Student: What is the target?

Tutor: It is 2-amino-3-ketobutyrate coenzyme A ligase from Pseudomonadota, possibly just one domain of it. The site centres on a loop running from a helix into a strand, flanked by other helices.

Student: Here is the target sequence: MDILETIEKSNQARIQLAANSQHFRKRMTEIGFTLTPGDHPIIPIMLGDARLAQDMAAKMFKRGVYVTGFSYPVVPMGQARIRTQMSAKMTIAELDTAIDAFEQVGHELKILG

And here is the starting nanobody, numbered sequentially rather than by an antibody scheme: QVQLQESGGGLVQAGGSLRLSCAASGNTSGIDLMGWYRQAPGKEREFVAGILSDGITRYADSVKGRFTISRDNAKNTVYLQMNSLKPEDTAVYYCAVLYEGGLVLLGTNLYWGQGTQVTVSS

A model of the two together, with the target as the first chain:
């Protein structure tokens, strides 16, 4: 494998990571979740209440989507969140599967209207 | 950086039981999900069972009621107790882990062990 092929594959991964991050932010915001601003592939979903973060992570896991909730004392009280990290290896279709699960759980937990 | 060592596979008669173990060593700080996947000949690798560091579990429908996952956080070891085994459970079973903080569809983008063969004869 020559060096130029390796560099091109790395560029493709960076492009896919940015596309996945933009897509996730757009869809999740449209659905009604509160995200921190920016274009970084680490994307917190702000929930506030520690119980909501815990319950969302548990319900997402039951649907086959692994996420991690963060709450006091790891983050300040009242600032609980789900922290996601985008991957270049996920397709948009796979990402949409995860996003659909977030929407369903968001309605179940009455986070979404 | 994490090394996963599976054990406990083997040949067993239908209706029998086996207990798989997987010990994680090396870079184990922050491991949250530990789990098991399997791959039968000619099939894609599929999720079997997973357990989070706080004890929350998930099972594939095909194994619910027959398999039990557990873990020992102090030893960084996950176990799969497989009861009432059927020939269709025959597969290579892979231990898998995830570090906290990601977004992962189970069955994709996991760090895998080398696998242990389970063969269930009729």
């Amino acid at each position: 494998m020559d060096i130029l092929e390796t560099i091109e594959k790395s560029n493709q991964a960076r492009i896919q990571l940015a596309a996945n991050s933009q897509h996730f932010r757009k869809r999740m915001t449209e659905i009604g979740f509160t995200l921190t601003p920016g274009d970084h592939p680490i994307i917190p979903i702000m929930l506030g209440d520690a119980r909501l973060a815990q319950d969302m992570a548990a319900k997402m896991f039951k649907r086959g989507v692994y996420v991690t909730g963060f709450s006091y004392p790891v983050v300040p009280m009242g600032q609980a969140r789900i922290r996601t990290q985008m991957s270049a290896k996920m397709t948009i279709a796979e990402l949409d599967t995860a996003i659909d699960a977030f929407e369903q759980v968001g309605h179940e937990l009455k986070i979404l209207g | 950086q994490v090394q996963l060592q599976e054990s406990g596979g083997g040949l067993v008669q239908a209706g029998g039981s086996l207990r798989l173990s997987c010990a994680a060593s090396g870079n184990t700080s922050g491991i949250d999900l530990m789990g098991w996947y399997r791959q039968a000949p000619g099939k894609e690798r599929e999720f079997v069972a997973g357990i989070l560091s706080d004890g929350i579990t998930r099972y594939a429908d095909s194994v619910k009621g027959r398999f039990t996952i557990s873990r020992d956080n102090a030893k960084n070891t996950v176990y799969l107790q497989m009861n009432s085994l059927k020939p269709e459970d025959t597969a290579v079973y892979y231990c898998a882990v995830l570090y906290e903080g990601g977004l992962v569809l189970l069955g994709t983008n996991l760090y895998w062990g080398q696998g242990t063969q389970v063969t269930v004869s009729s």

How do they meet?

Tutor: The nanobody's CDR1 and CDR2 loops gather around target F61 and Y66, while CDR3 pairs its backbone with target G64 and Y66. Every structure and outcome here is computed, with no experimental confirmation.

Student: Is it correct to say that the G50V mutant outperforms the starting design?

Tutor: No, it is predicted to underperform. Binder G50, in CDR2, only grazes target F61, and with valine no reliable pose emerges. There may be too little room for a branched side chain.

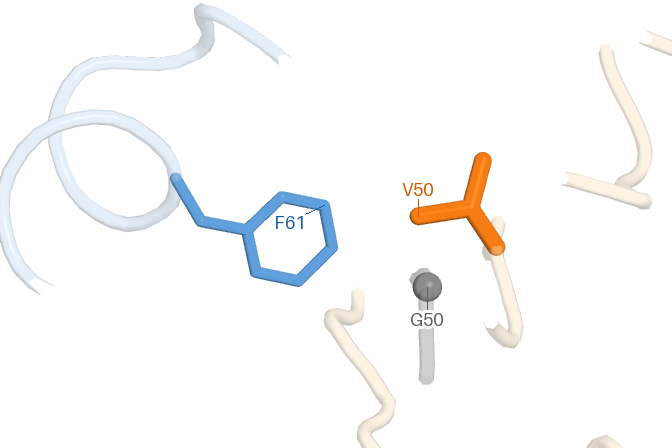
G50V beside target F61, with the old side chain gray, the new one orange and target residues blue. These views use one predicted model apiece and draw its polar contacts as dashes; the text goes by what most predictions agree on, which may be fewer bonds.

Student: Does R58G sacrifice binding strength?

Tutor: Yes, predicted strength falls. Binder R58, in CDR2, lies against target F61, K62 and G64 and hydrogen-bonds to the backbone of the first two. Glycine has no side chain to do this, which probably explains its uncertain placement.

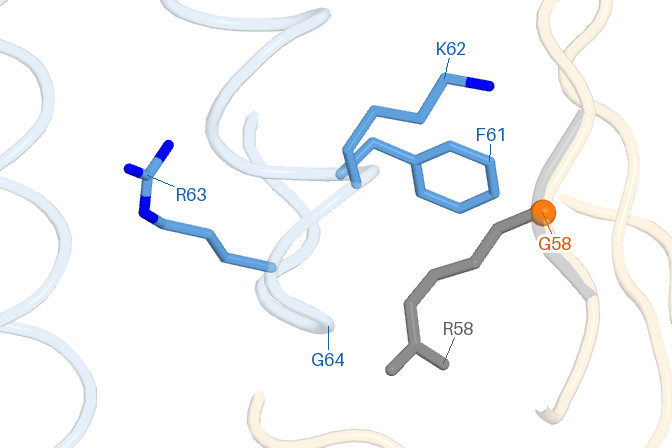
R58G, overlaid on the earlier pose, with target F61, K62, R63 and G64.

Student: Would swapping in L52I improve our hit?

Tutor: No, it is a lateral change in the prediction, so leucine stays. Both side chains rest on target F61 and Y66 from CDR2, and these aromatic rings seem to accept either hydrophobic isomer.

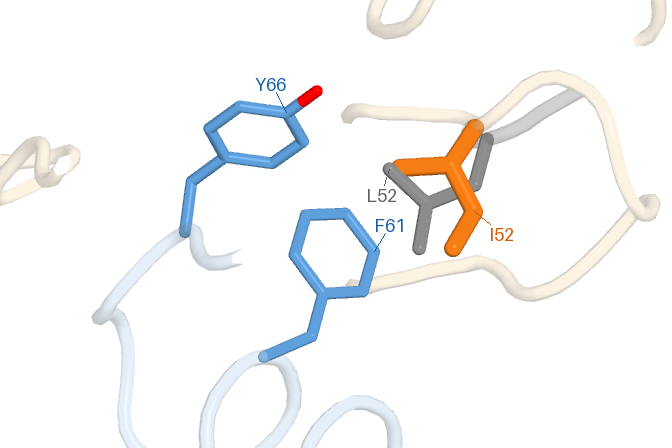
L52I with target F61 and Y66.

Student: Is it correct that R58K outperforms the starting design?

Tutor: Yes, in the prediction, and it becomes the working design. Lysine keeps arginine's packing and the hydrogen bond to target K62's backbone, but loses the one to F61. Binder L105 also gains contact with target V65. The slimmer positive tip may let the interface settle more comfortably.

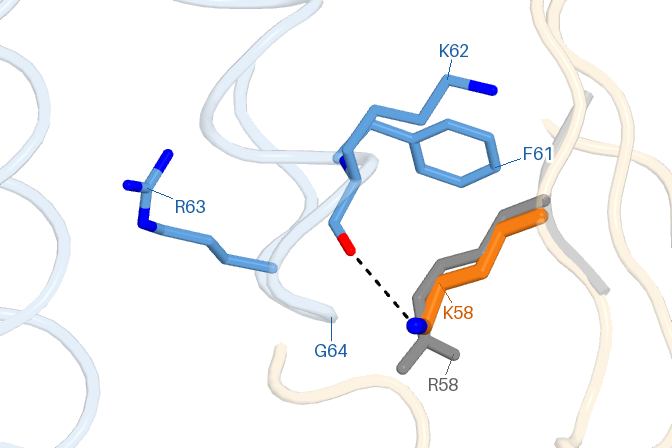
R58K with target F61, K62, R63 and G64.

Student: Does D54N sacrifice binding strength?

Tutor: No, predicted strength improves, and the working design takes it on alongside R58K. The substitution removes a negative charge from CDR2, but neither residue touches the target consistently, so contacts do not explain the gain.

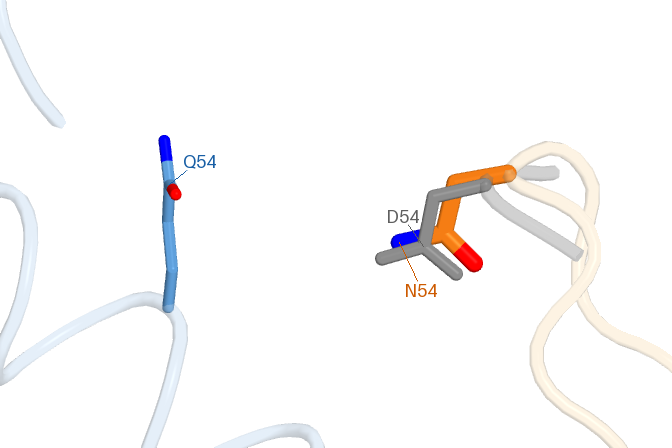
D54N with target Q54.

Student: Would swapping the working design for its V104G mutant be an improvement?

Tutor: No, a large predicted setback. This CDR3 position keeps its backbone hydrogen bond with target Y66, and binder N109 even gains one to target S87. Valine favors an extended backbone, so flexible glycine may leave the pairing less well organized.

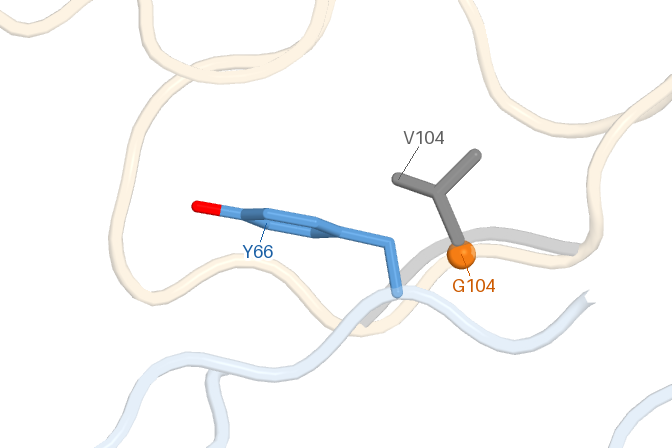
V104G with target Y66.

Student: Is it correct that L52F outperforms the working design?

Tutor: No, it is predicted to do far worse. Leucine's fit against target F61 and Y66 gives way to an unreliable pose. Since isoleucine is tolerated, the likely problem is the ring's size and shape.

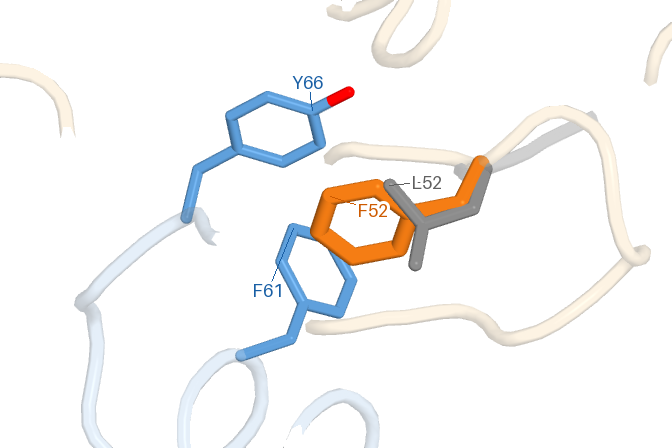
L52F, overlaid on the earlier pose, with target F61 and Y66.

Student: Does K58H give up binding strength?

Tutor: Yes, a great deal in the prediction, and the mutant has no dependable placement. Histidine is shorter and mostly neutral, so it probably cannot reproduce lysine's reach across target F61 and G64 to the K62 backbone.

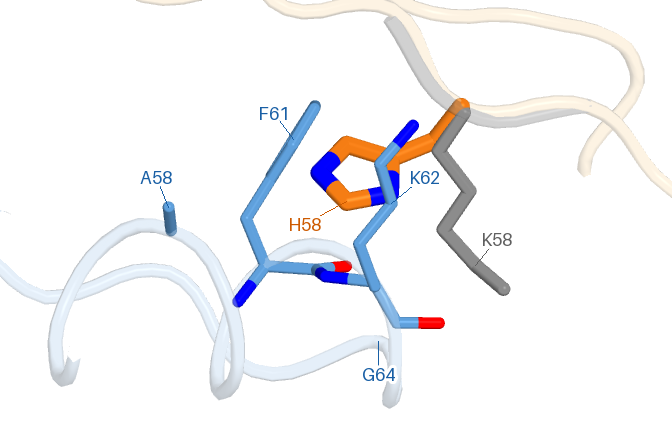
K58H, overlaid on the earlier pose, with target A58, F61, K62 and G64.

Student: Would switching to K58D improve our hit?

Tutor: No, it is a severe predicted setback, with no trustworthy pose to replace lysine's contacts. Target K62 lies near a helix's C-terminal end, where exposed carbonyl oxygens generally welcome positive hydrogen-bond donors. Short, negative aspartate seems ill suited to that.

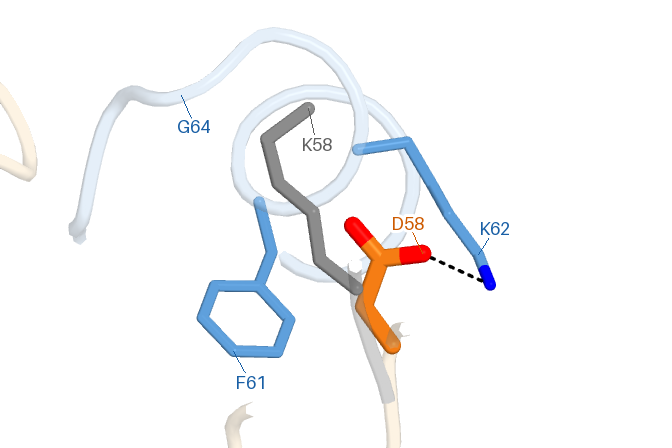
K58D with target F61, K62 and G64.

Student: Is it correct that G50R outperforms the working design?

Tutor: No, it is expected to fall far behind. Where glycine brushes target F61, arginine leaves the pose unresolved. As with valine, crowding is plausible, now with a charge to accommodate too.

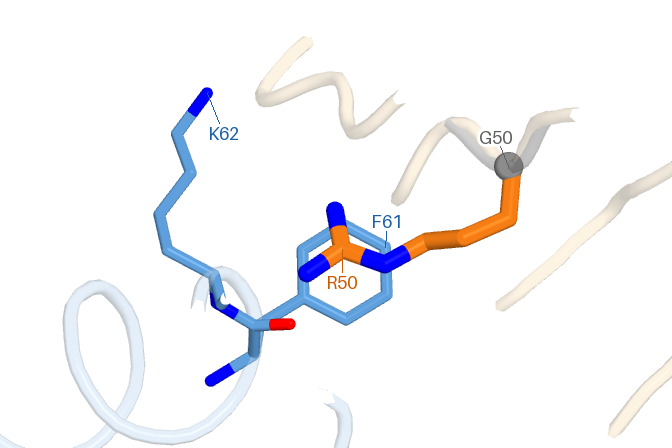
G50R, overlaid on the earlier pose, with target F61 and K62.

Student: Does L105E sacrifice binding strength?

Tutor: Yes, the predicted loss is large, and no convincing pose remains. Binder L105, in CDR3, nestles against target V65, E94, T97 and A98. Glutamate would put a negative charge against nonpolar surface and beside target E94, both probably costly.

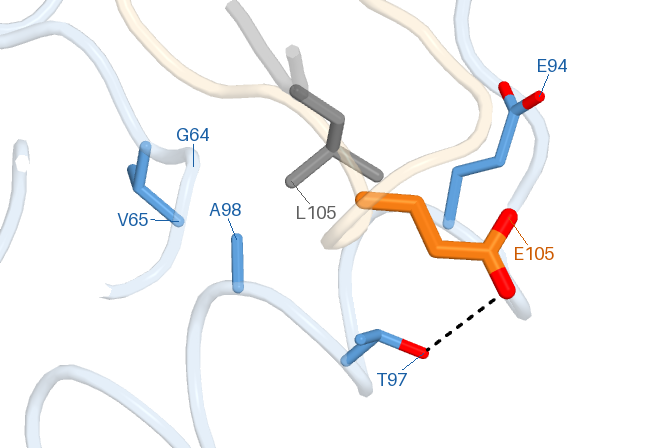
L105E with target G64, V65, E94, T97 and A98.

Student: Would adopting L106K improve the working design?

Tutor: No, it is a major predicted setback. Binder L106, in CDR3, covers target F61 and G64 and pairs with the G64 backbone. The lysine mutant cannot be placed reliably, perhaps because a charged side chain is a poor cover for that ring.

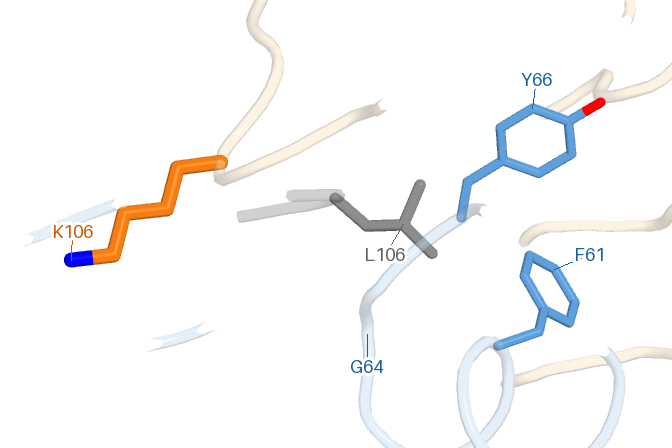
L106K, overlaid on the earlier pose, with target F61, G64 and Y66.

Student: Is it correct that G50L outperforms the working design?

Tutor: No, its predicted binding is far weaker. Leucine makes no lasting target contact, even with F61. Meanwhile binder L33 loses target F61, binder I56 loses target A58, and binder T57 loses its hydrogen bond to target K62. The added bulk appears to displace its neighbors.

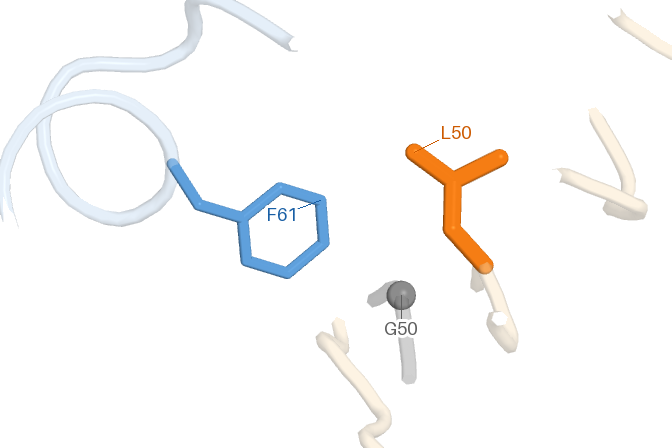
G50L with target F61.

Student: Does N109D cost binding strength?

Tutor: No, predicted strength rises, and it joins the working design. Neither residue at this CDR3 position holds a target contact, so the cause is unclear. It adds a negative charge where D54N removes one, which argues against a simple net-charge rule.

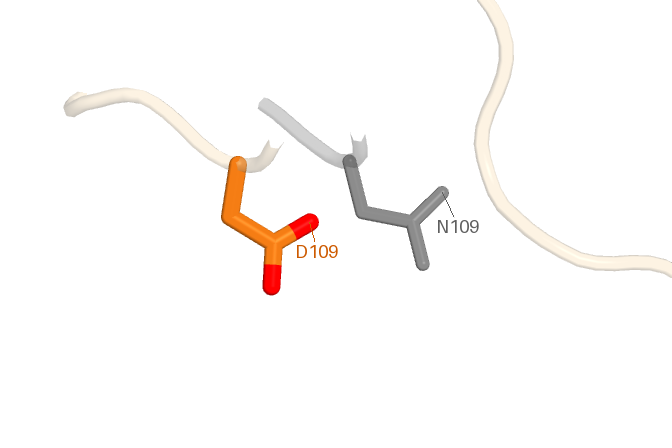
N109D, with no target residue close enough to draw.

Student: Would swapping in T57F improve our hit?

Tutor: No, it is a predicted setback. Both residues hydrogen-bond through their CDR2 backbone to target K62, so contacts do not account for the loss. The ring adds bulk without finding a new partner.

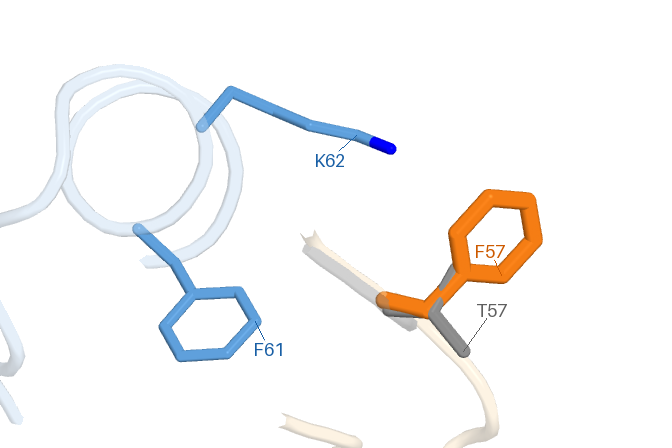
T57F with target F61 and K62.

Student: With N109D in place, is it correct that V104G outperforms the working design?

Tutor: No, it is again predicted to do far worse. The backbone bond with target Y66 survives, but binder E100 loses contact with target T68, consistent with a looser CDR3.

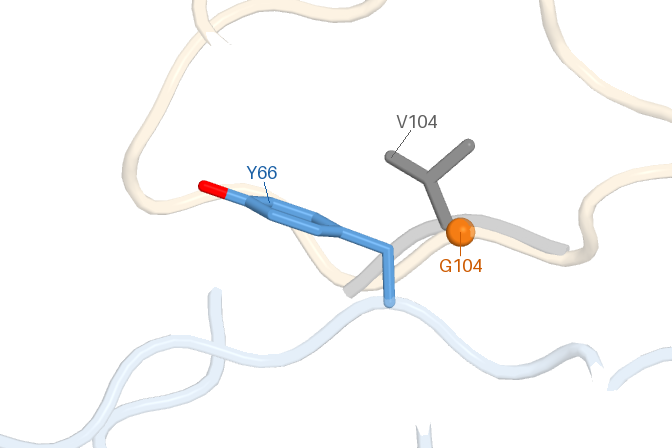
V104G in the N109D background, with target Y66.

Student: Which design is best overall?

Tutor: The one carrying D54N, R58K and N109D. Its predicted binding is far better than the starting design's, though the modelled interface is only moderately confident.

Its sequence is: QVQLQESGGGLVQAGGSLRLSCAASGNTSGIDLMGWYRQAPGKEREFVAGILSNGITKYADSVKGRFTISRDNAKNTVYLQMNSLKPEDTAVYYCAVLYEGGLVLLGTDLYWGQGTQVTVSS

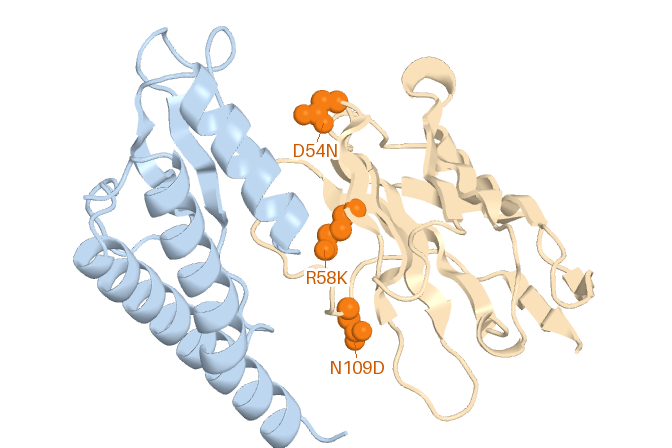
The final complex, with the target pale blue, the binder pale orange and the side chains that differ from the start as orange spheres.

Student: So what does this target want from a binder?

Tutor: The predictions favor hydrophobic cover for target F61 and Y66, supplied by binder L33, L52, I56, L98 and L106, with a medium-sized aliphatic side chain at 52. Binder L105 provides nonpolar packing around target V65 and A98. Binder V104 and L106 pair with the target backbone, and valine at 104 seems to support that arrangement.

At binder position 58, they favor a long, positive side chain reaching the target K62 backbone, with lysine ahead of arginine. Binder N54 and D109 are also preferred, for reasons the contacts leave open. The predictions argue against bulk in place of binder G50, phenylalanine at 52 or 57, glycine, histidine or aspartate at 58, glycine at 104, and the charges tried at 105 and 106.